# Antibody Fv variants against a copper chaperone

The target is a copper chaperone from Acetobacteraceae.

Target sequence: MMRFTIENMNCGGCAKGVTATVKAADPSAEIEVQLDRKEITVSGGRTDSDALRGALQAAGWKAETAPA

Starting Fv, numbered sequentially along each chain: VH: QVQLVQSGAEVKKPGSSVKVSCKASGYTSTYALVSWVRQAPGQGLEYLGIIFLGTLYANYNEKFKGRVTITADKSTSTAYMELSSLRSEDTAVYYCARLEFSSSRSGIQPEVWGQGTMVTVSS VL: DVVMTQSPLSLPVTLGQPASISCRSSQSDDDDYPRPYFYWFQQRPGQSPRRLIYKGSNRDSGVPDRFSGSGSGTDFTLKISRVEAEDVGVYYCMQTILFIQTFGQGTKLEIK

All structures and binding changes here are computed, not measured, and reflect how a structure prediction model scores each variant's interface.

## CDR-H1 and CDR-L1

Problem 1. VH Y31 packs against target D50 and hydrogen-bonds to it, while VL D32 touches target G13 and forms a salt bridge with target K16. What do VH Y31N and VL D32A do together?

Solution. The variant ranks higher and becomes the template, the design that receives the next mutations. VH N31 rests on target A51, and VL A32 has no steady partner. VH F52 gains contact with target A24, and VH T55 with target D26 and R46. Smaller side chains may let CDR-H2 settle closer, though neither mutation can be credited separately.

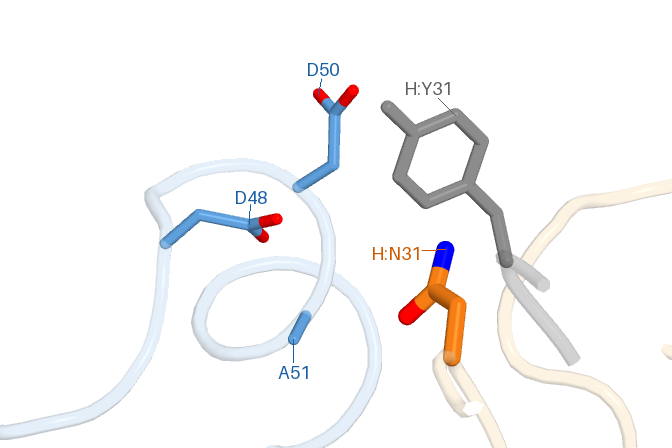
VH Y31N beside target D48, D50 and A51, with the old side chain gray, the new one orange and target residues blue. Dashes in these pictures mark polar contacts in a single prediction; the text counts only contacts that most of the models share.

## Aromatic side chains at the interface

Problem 2. VH F101 lies across target A51, G54, A55 and A58, and VL K55 hydrogen-bonds to the backbone of target Q57. How does VH F101L with VL K55Y fare?

Solution. The pair underperforms in silico and is dropped. VH L101 keeps its contacts except target A58, while VL Y55 only grazes target Q57. A new hydrogen bond from VH N31 to target D48 apparently does not compensate, and either mutation could be responsible.

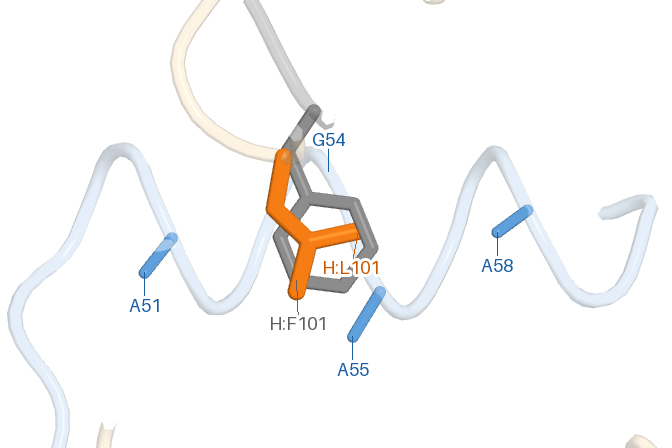
VH F101L with target A51, G54, A55 and A58.

Problem 3. VH F52 sits against target A24 and A25. What follows when VH F52Y adds a hydroxyl to the ring?

Solution. The variant ranks far lower, so phenylalanine stays. The model cannot place this Fv with confidence. One possible reason is that this nonpolar patch offers the hydroxyl neither room nor a hydrogen-bond partner.

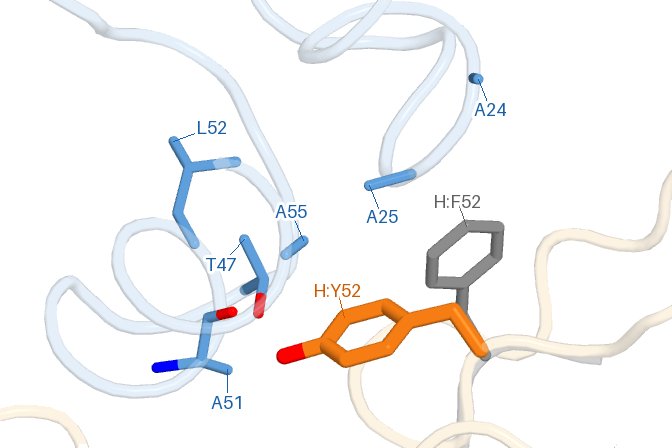
VH F52Y laid onto the template's pose, with target A24, A25, T47, A51, L52 and A55.

Problem 4. VL Y37 touches target A59 and G60 and hydrogen-bonds to the latter's backbone, as VL K55 does to that of target Q57. What is the effect of VL Y37Q with VL K55S?

Solution. The ranking is about the same, and the template is kept. VL Q37 preserves the packing, but both hydrogen bonds disappear, as do those from VH T55 to target R46 and VH Q109 to target G54. The VH S102 backbone gains one to target R53. Gains and losses may cancel.

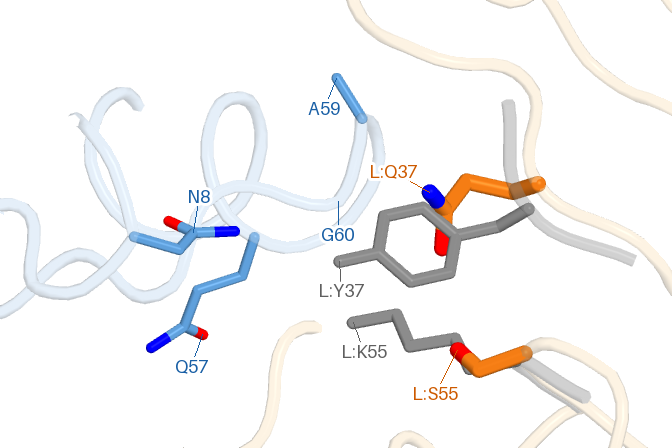
VL Y37Q and VL K55S near target N8, Q57, A59 and G60.

Problem 5. VL Y37N replaces the same tyrosine on target A59 and G60, this time with VL K55 intact. How does it compare?

Solution. This Fv is predicted to bind more tightly and becomes the template. VL N37 makes no steady contact here, and VH T55 loses its backbone hydrogen bond to target R46, so the contacts do not explain the gain. A short side chain may simply fit more easily beside the target backbone.

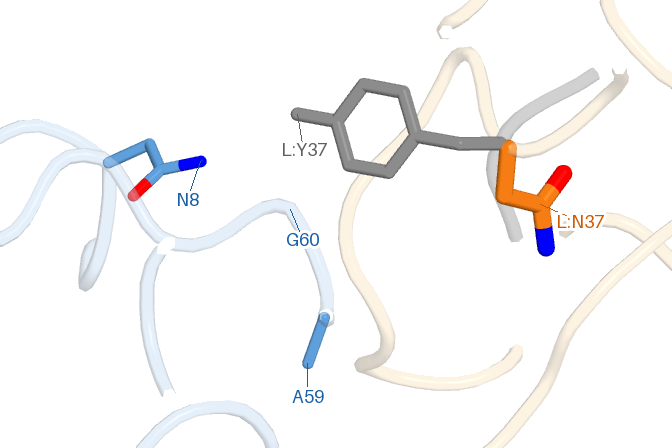
VL Y37N with target N8, A59 and G60.

## CDR-H3 and its neighbours

Problem 6. VH L99 only brushes target A58. What does the larger side chain of VH L99F do?

Solution. The modelled interface deteriorates sharply, and leucine is retained. The ring finds no steady partner. VH F101 trades target A51 for A58, VH Q109 loses its hydrogen bond to target G54, and VH Y57 picks up target D26 and R46. The added bulk probably shifts how CDR-H3 sits on the helix.

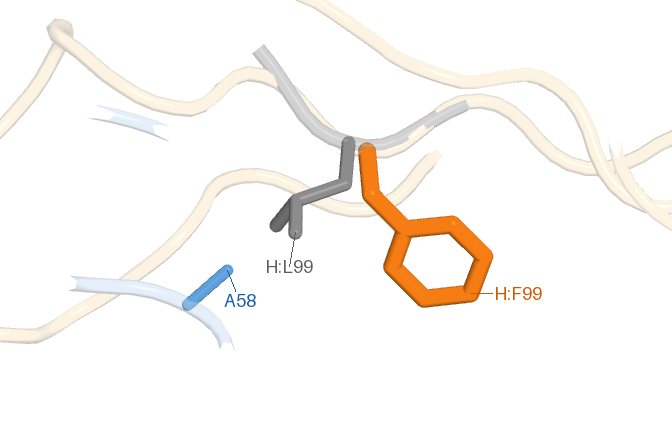
VH L99F beside target A58.

Problem 7. In the current template, VH F101 covers target A51, G54 and A55. What happens with VH F101L alone?

Solution. The score hardly moves, and the template stands. VH L101 touches only target G54, while hydrogen bonds form from the VH T55 backbone to target R46 and from VH S102 to target D50. The ring appears dispensable, which casts suspicion on VL K55Y in step 2, although that template was different.

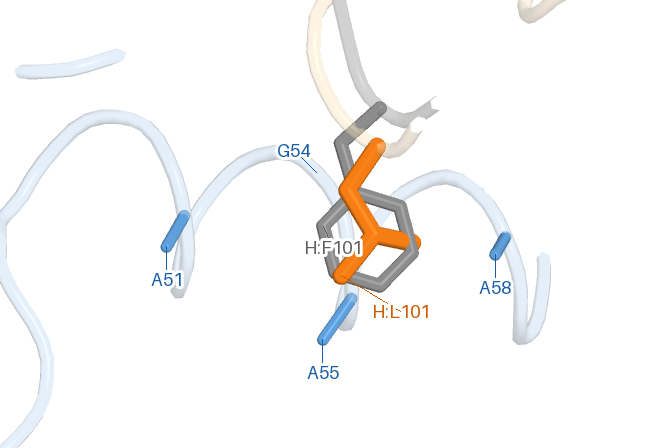
VH F101L alongside target A51, G54, A55 and A58.

Problem 8. VH Q109 hydrogen-bonds to the backbone of target G54 and touches target A58. VL F99 nestles among target T21, A24, A55 and A59. How does VH Q109V with VL F99W rank?

Solution. It is far inferior by the score and is discarded. VH V109 loses hold of the target, and VL W99 contacts target A20, T21 and A24, leaving A55 and A59. VL K55 loses its bond to target Q57, and VL R35 comes near the like-charged target K62. Valine cannot form glutamine's hydrogen bond, and tryptophan may be too large to sit between the helices; either could account for the drop.

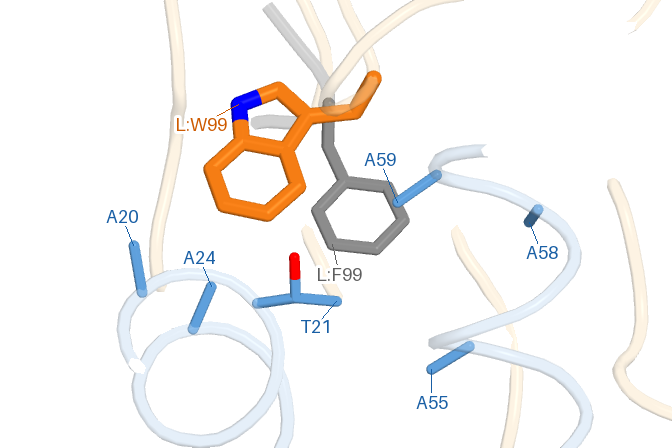
VL F99W with target A20, T21, A24, A55, A58 and A59.

Problem 9. VH N59 hydrogen-bonds to the backbone of target A24, and VH F101 rests on target A51, G54 and A55. What comes of VH N59M with VH F101T?

Solution. Predicted binding is essentially unchanged, and neither mutation is adopted. VH M59 packs against target A24 and VH T101 against target G54. VH N31 and VH S102 gain hydrogen bonds to target D50, and VL P34 reaches target G17, perhaps offsetting what is lost.

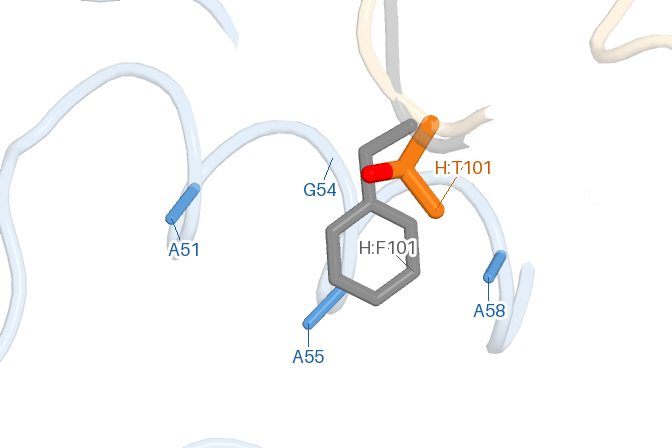
VH F101T with target A51, G54, A55 and A58.

Problem 10. VH L99 lies just within reach of target A58. How does VH L99Y perform?

Solution. It ranks lower, leaving the template as it is. Like phenylalanine, tyrosine makes no lasting target contact. Together the two results suggest that this position has little room for an aromatic ring.

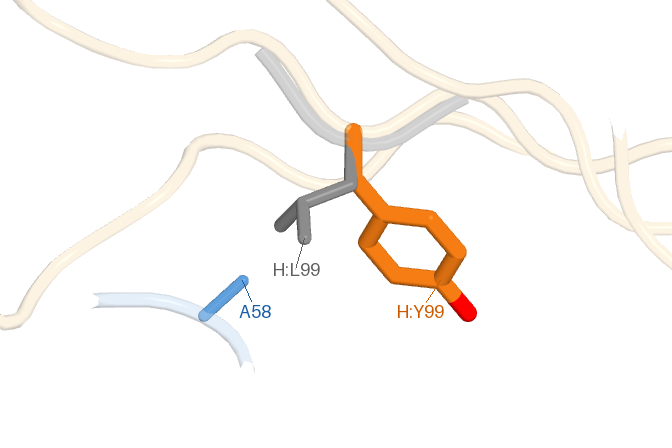
VH L99Y beside target A58.

## CDR-L1, CDR-H2 and CDR-L3

Problem 11. VL A32 skims target G13, C14 and W61. What does VL A32S do?

Solution. The variant performs about equally in silico, and alanine remains. VL S32 has no steady partner, so its hydroxyl probably has little to gain or disturb.

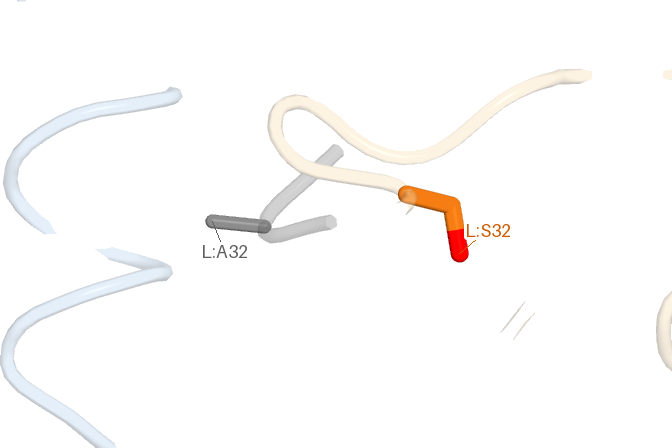
VL A32S, with the template laid onto the new pose and no target residue close enough to draw.

Problem 12. VH T55 hydrogen-bonds to the backbone of target A25 and touches target D26, while VH Y57 leans on target P27. Where does VH T55P with VH Y57W rank?

Solution. It ranks roughly level with the template and is not carried forward. VH P55 merely grazes target A25, R46 and T47. VH W57 stays on target P27 and adds a hydrogen bond to the backbone of target A24, which may substitute for the one threonine made.

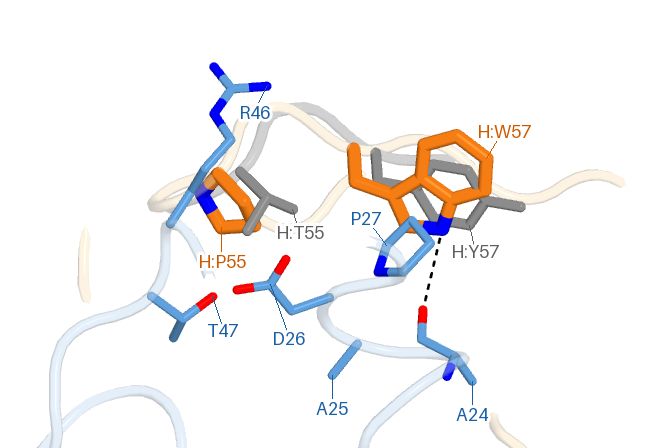
VH T55P and VH Y57W with target A24, A25, D26, P27, R46 and T47.

Problem 13. VH F101 contacts target A51, G54 and A55, and VL P34 lies against target G60 and W61. What results from VH F101V with VL P34G?

Solution. The pair is predicted to bind much more weakly and is set aside. No reliable pose emerges. Since VH position 101 tolerates leucine and threonine in steps 7 and 9, a likelier cause is that glycine loosens a loop stiffened by proline, though VL P34G is not tested alone.

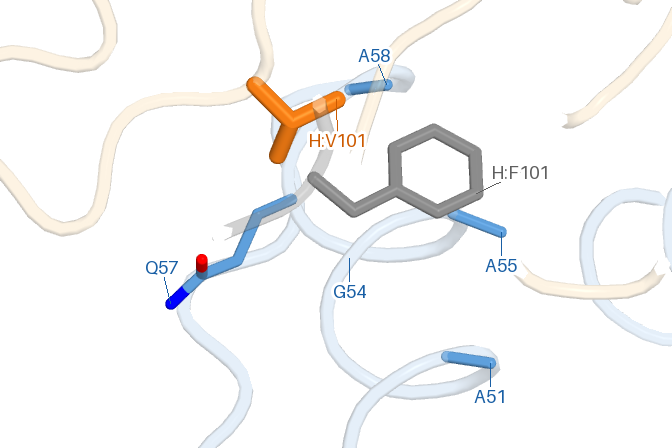
VH F101V with target A51, G54, A55, Q57 and A58.

Problem 14. VL F99 spans two target helices, touching T21 and A24 on one and A55 and A59 on the other. How does VL F99R fare?

Solution. It underperforms severely in silico, and phenylalanine is kept. The Fv's placement becomes uncertain. Arginine would presumably bury a positive charge among methyl groups, with no acidic partner to repay the cost of shedding water.

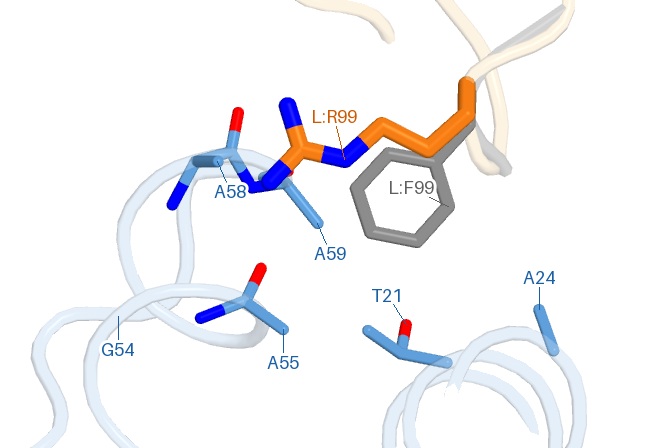
VL F99R laid onto the template's pose, with target T21, A24, G54, A55, A58 and A59.

Problem 15. VH F52 covers target A24 and A25, and VL P34 meets target G60 and W61. What happens with VH F52I and VL P34W?

Solution. The modelled interface deteriorates greatly, so both mutations are dropped. Neither new side chain holds a target contact. VH T55 leaves target A25 and D26, and VH Y57 moves from target P27 to A24, although VL R35 gains a hydrogen bond to the backbone of target N8. Shape seems to matter beyond hydrophobicity, but the two effects cannot be separated.

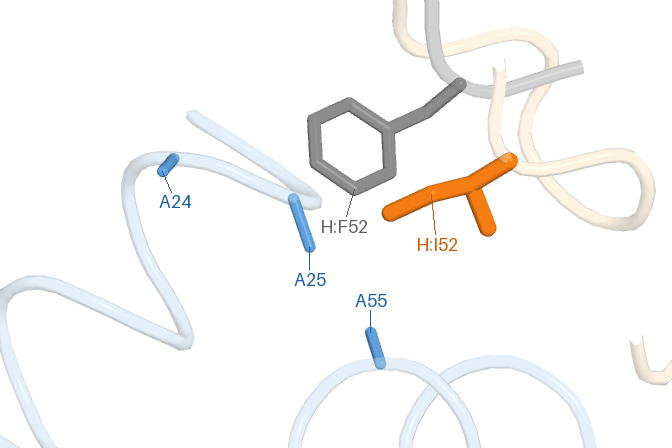
VH F52I with target A24, A25 and A55.

## The VH edge and the target's loops

Problem 16. The ring of VH Y57 rests on target P27. What is the effect of VH Y57L?

Solution. The variant ranks much lower, and tyrosine stays. VH L57 still touches target P27, but VH T55 loses target D26, and both VH N31 and VH F101 lose target A51. Aromatic faces pack well against proline, and the tolerance of tryptophan in step 12 also suggests that a ring helps position the Fv.

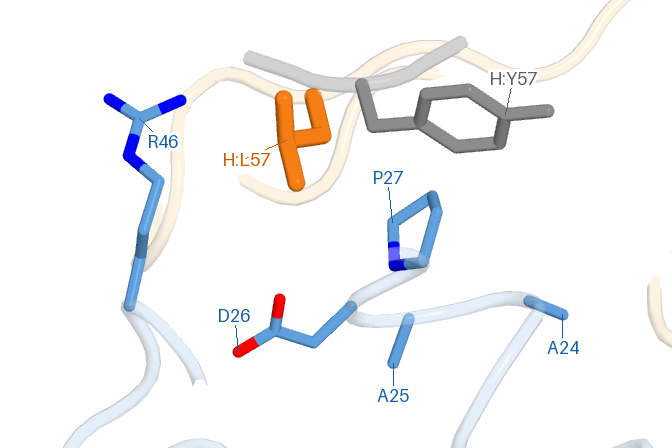
VH Y57L with target A24, A25, D26, P27 and R46.

Problem 17. VH N31 touches target A51, while VH G54 has no steady target contact. How does VH N31R with VH G54A compare?

Solution. The pair outperforms the template in silico, and both mutations are kept. VH R31 forms a salt bridge with target D48 and packs along target D50 and A51. VH A54 lightly touches target R46 and T47. A positive charge beside two aspartates is a plausible reason, but alanine may also help by restraining CDR-H2.

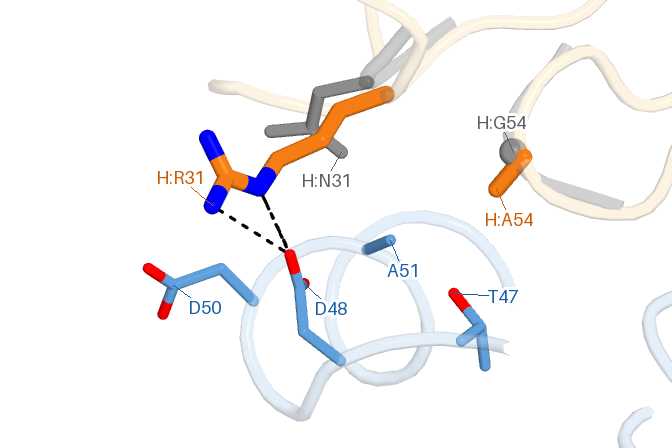
VH N31R and VH G54A with target T47, D48, D50 and A51.

## The whole interface

The design from step 17 is the best overall and ranks far higher than the start, with a confidently predicted interface. Its net mutations are VH Y31R, VH G54A, VL D32A and VL Y37N.

Final Fv: VH: QVQLVQSGAEVKKPGSSVKVSCKASGYTSTRALVSWVRQAPGQGLEYLGIIFLATLYANYNEKFKGRVTITADKSTSTAYMELSSLRSEDTAVYYCARLEFSSSRSGIQPEVWGQGTMVTVSS VL: DVVMTQSPLSLPVTLGQPASISCRSSQSDDDAYPRPNFYWFQQRPGQSPRRLIYKGSNRDSGVPDRFSGSGSGTDFTLKISRVEAEDVGVYYCMQTILFIQTFGQGTKLEIK

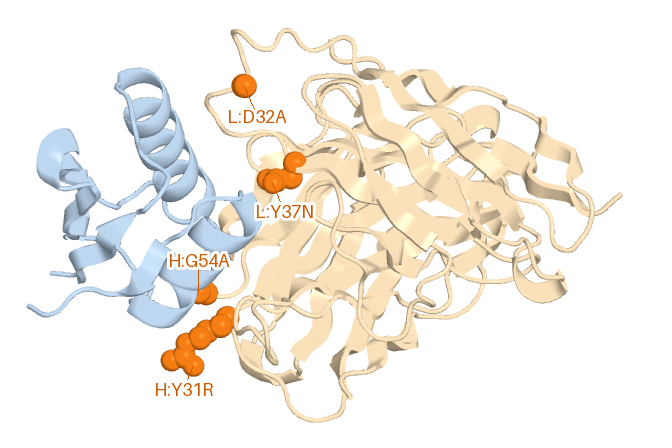
The final complex, with the target pale blue, the Fv pale orange and side chains that differ from the start as orange spheres.

The predictions favor closely fitted nonpolar side chains over the target's alanine-rich helices. Phenylalanine suits VL 99, between the helices, and VH 52, on target A24 and A25. An aromatic ring at VH 57 suits target P27. VH F101 covers much of one helix yet appears comparatively replaceable.

Around this core, the favored design hydrogen-bonds to the target backbone: VH T55 to target A25, VH Q109 to target G54 and A58, VL K55 to target Q57 and, in the final model, VL N37 to target A59. Asparagine at VL 37 is the only predicted gain isolated by a single mutation. Arginine at VH 31, facing target D48 and D50, and alanines at VH 54 and VL 32 are favored as members of pairs.

The predictions argue against aromatic bulk at VH 99, a hydroxyl on the VH 52 ring, leucine at VH 57 and arginine at VL 99. On the weaker evidence of paired mutations, they also favor keeping VL P34 and VH Q109, and avoiding tryptophan at VL 99 and tyrosine at VL 55.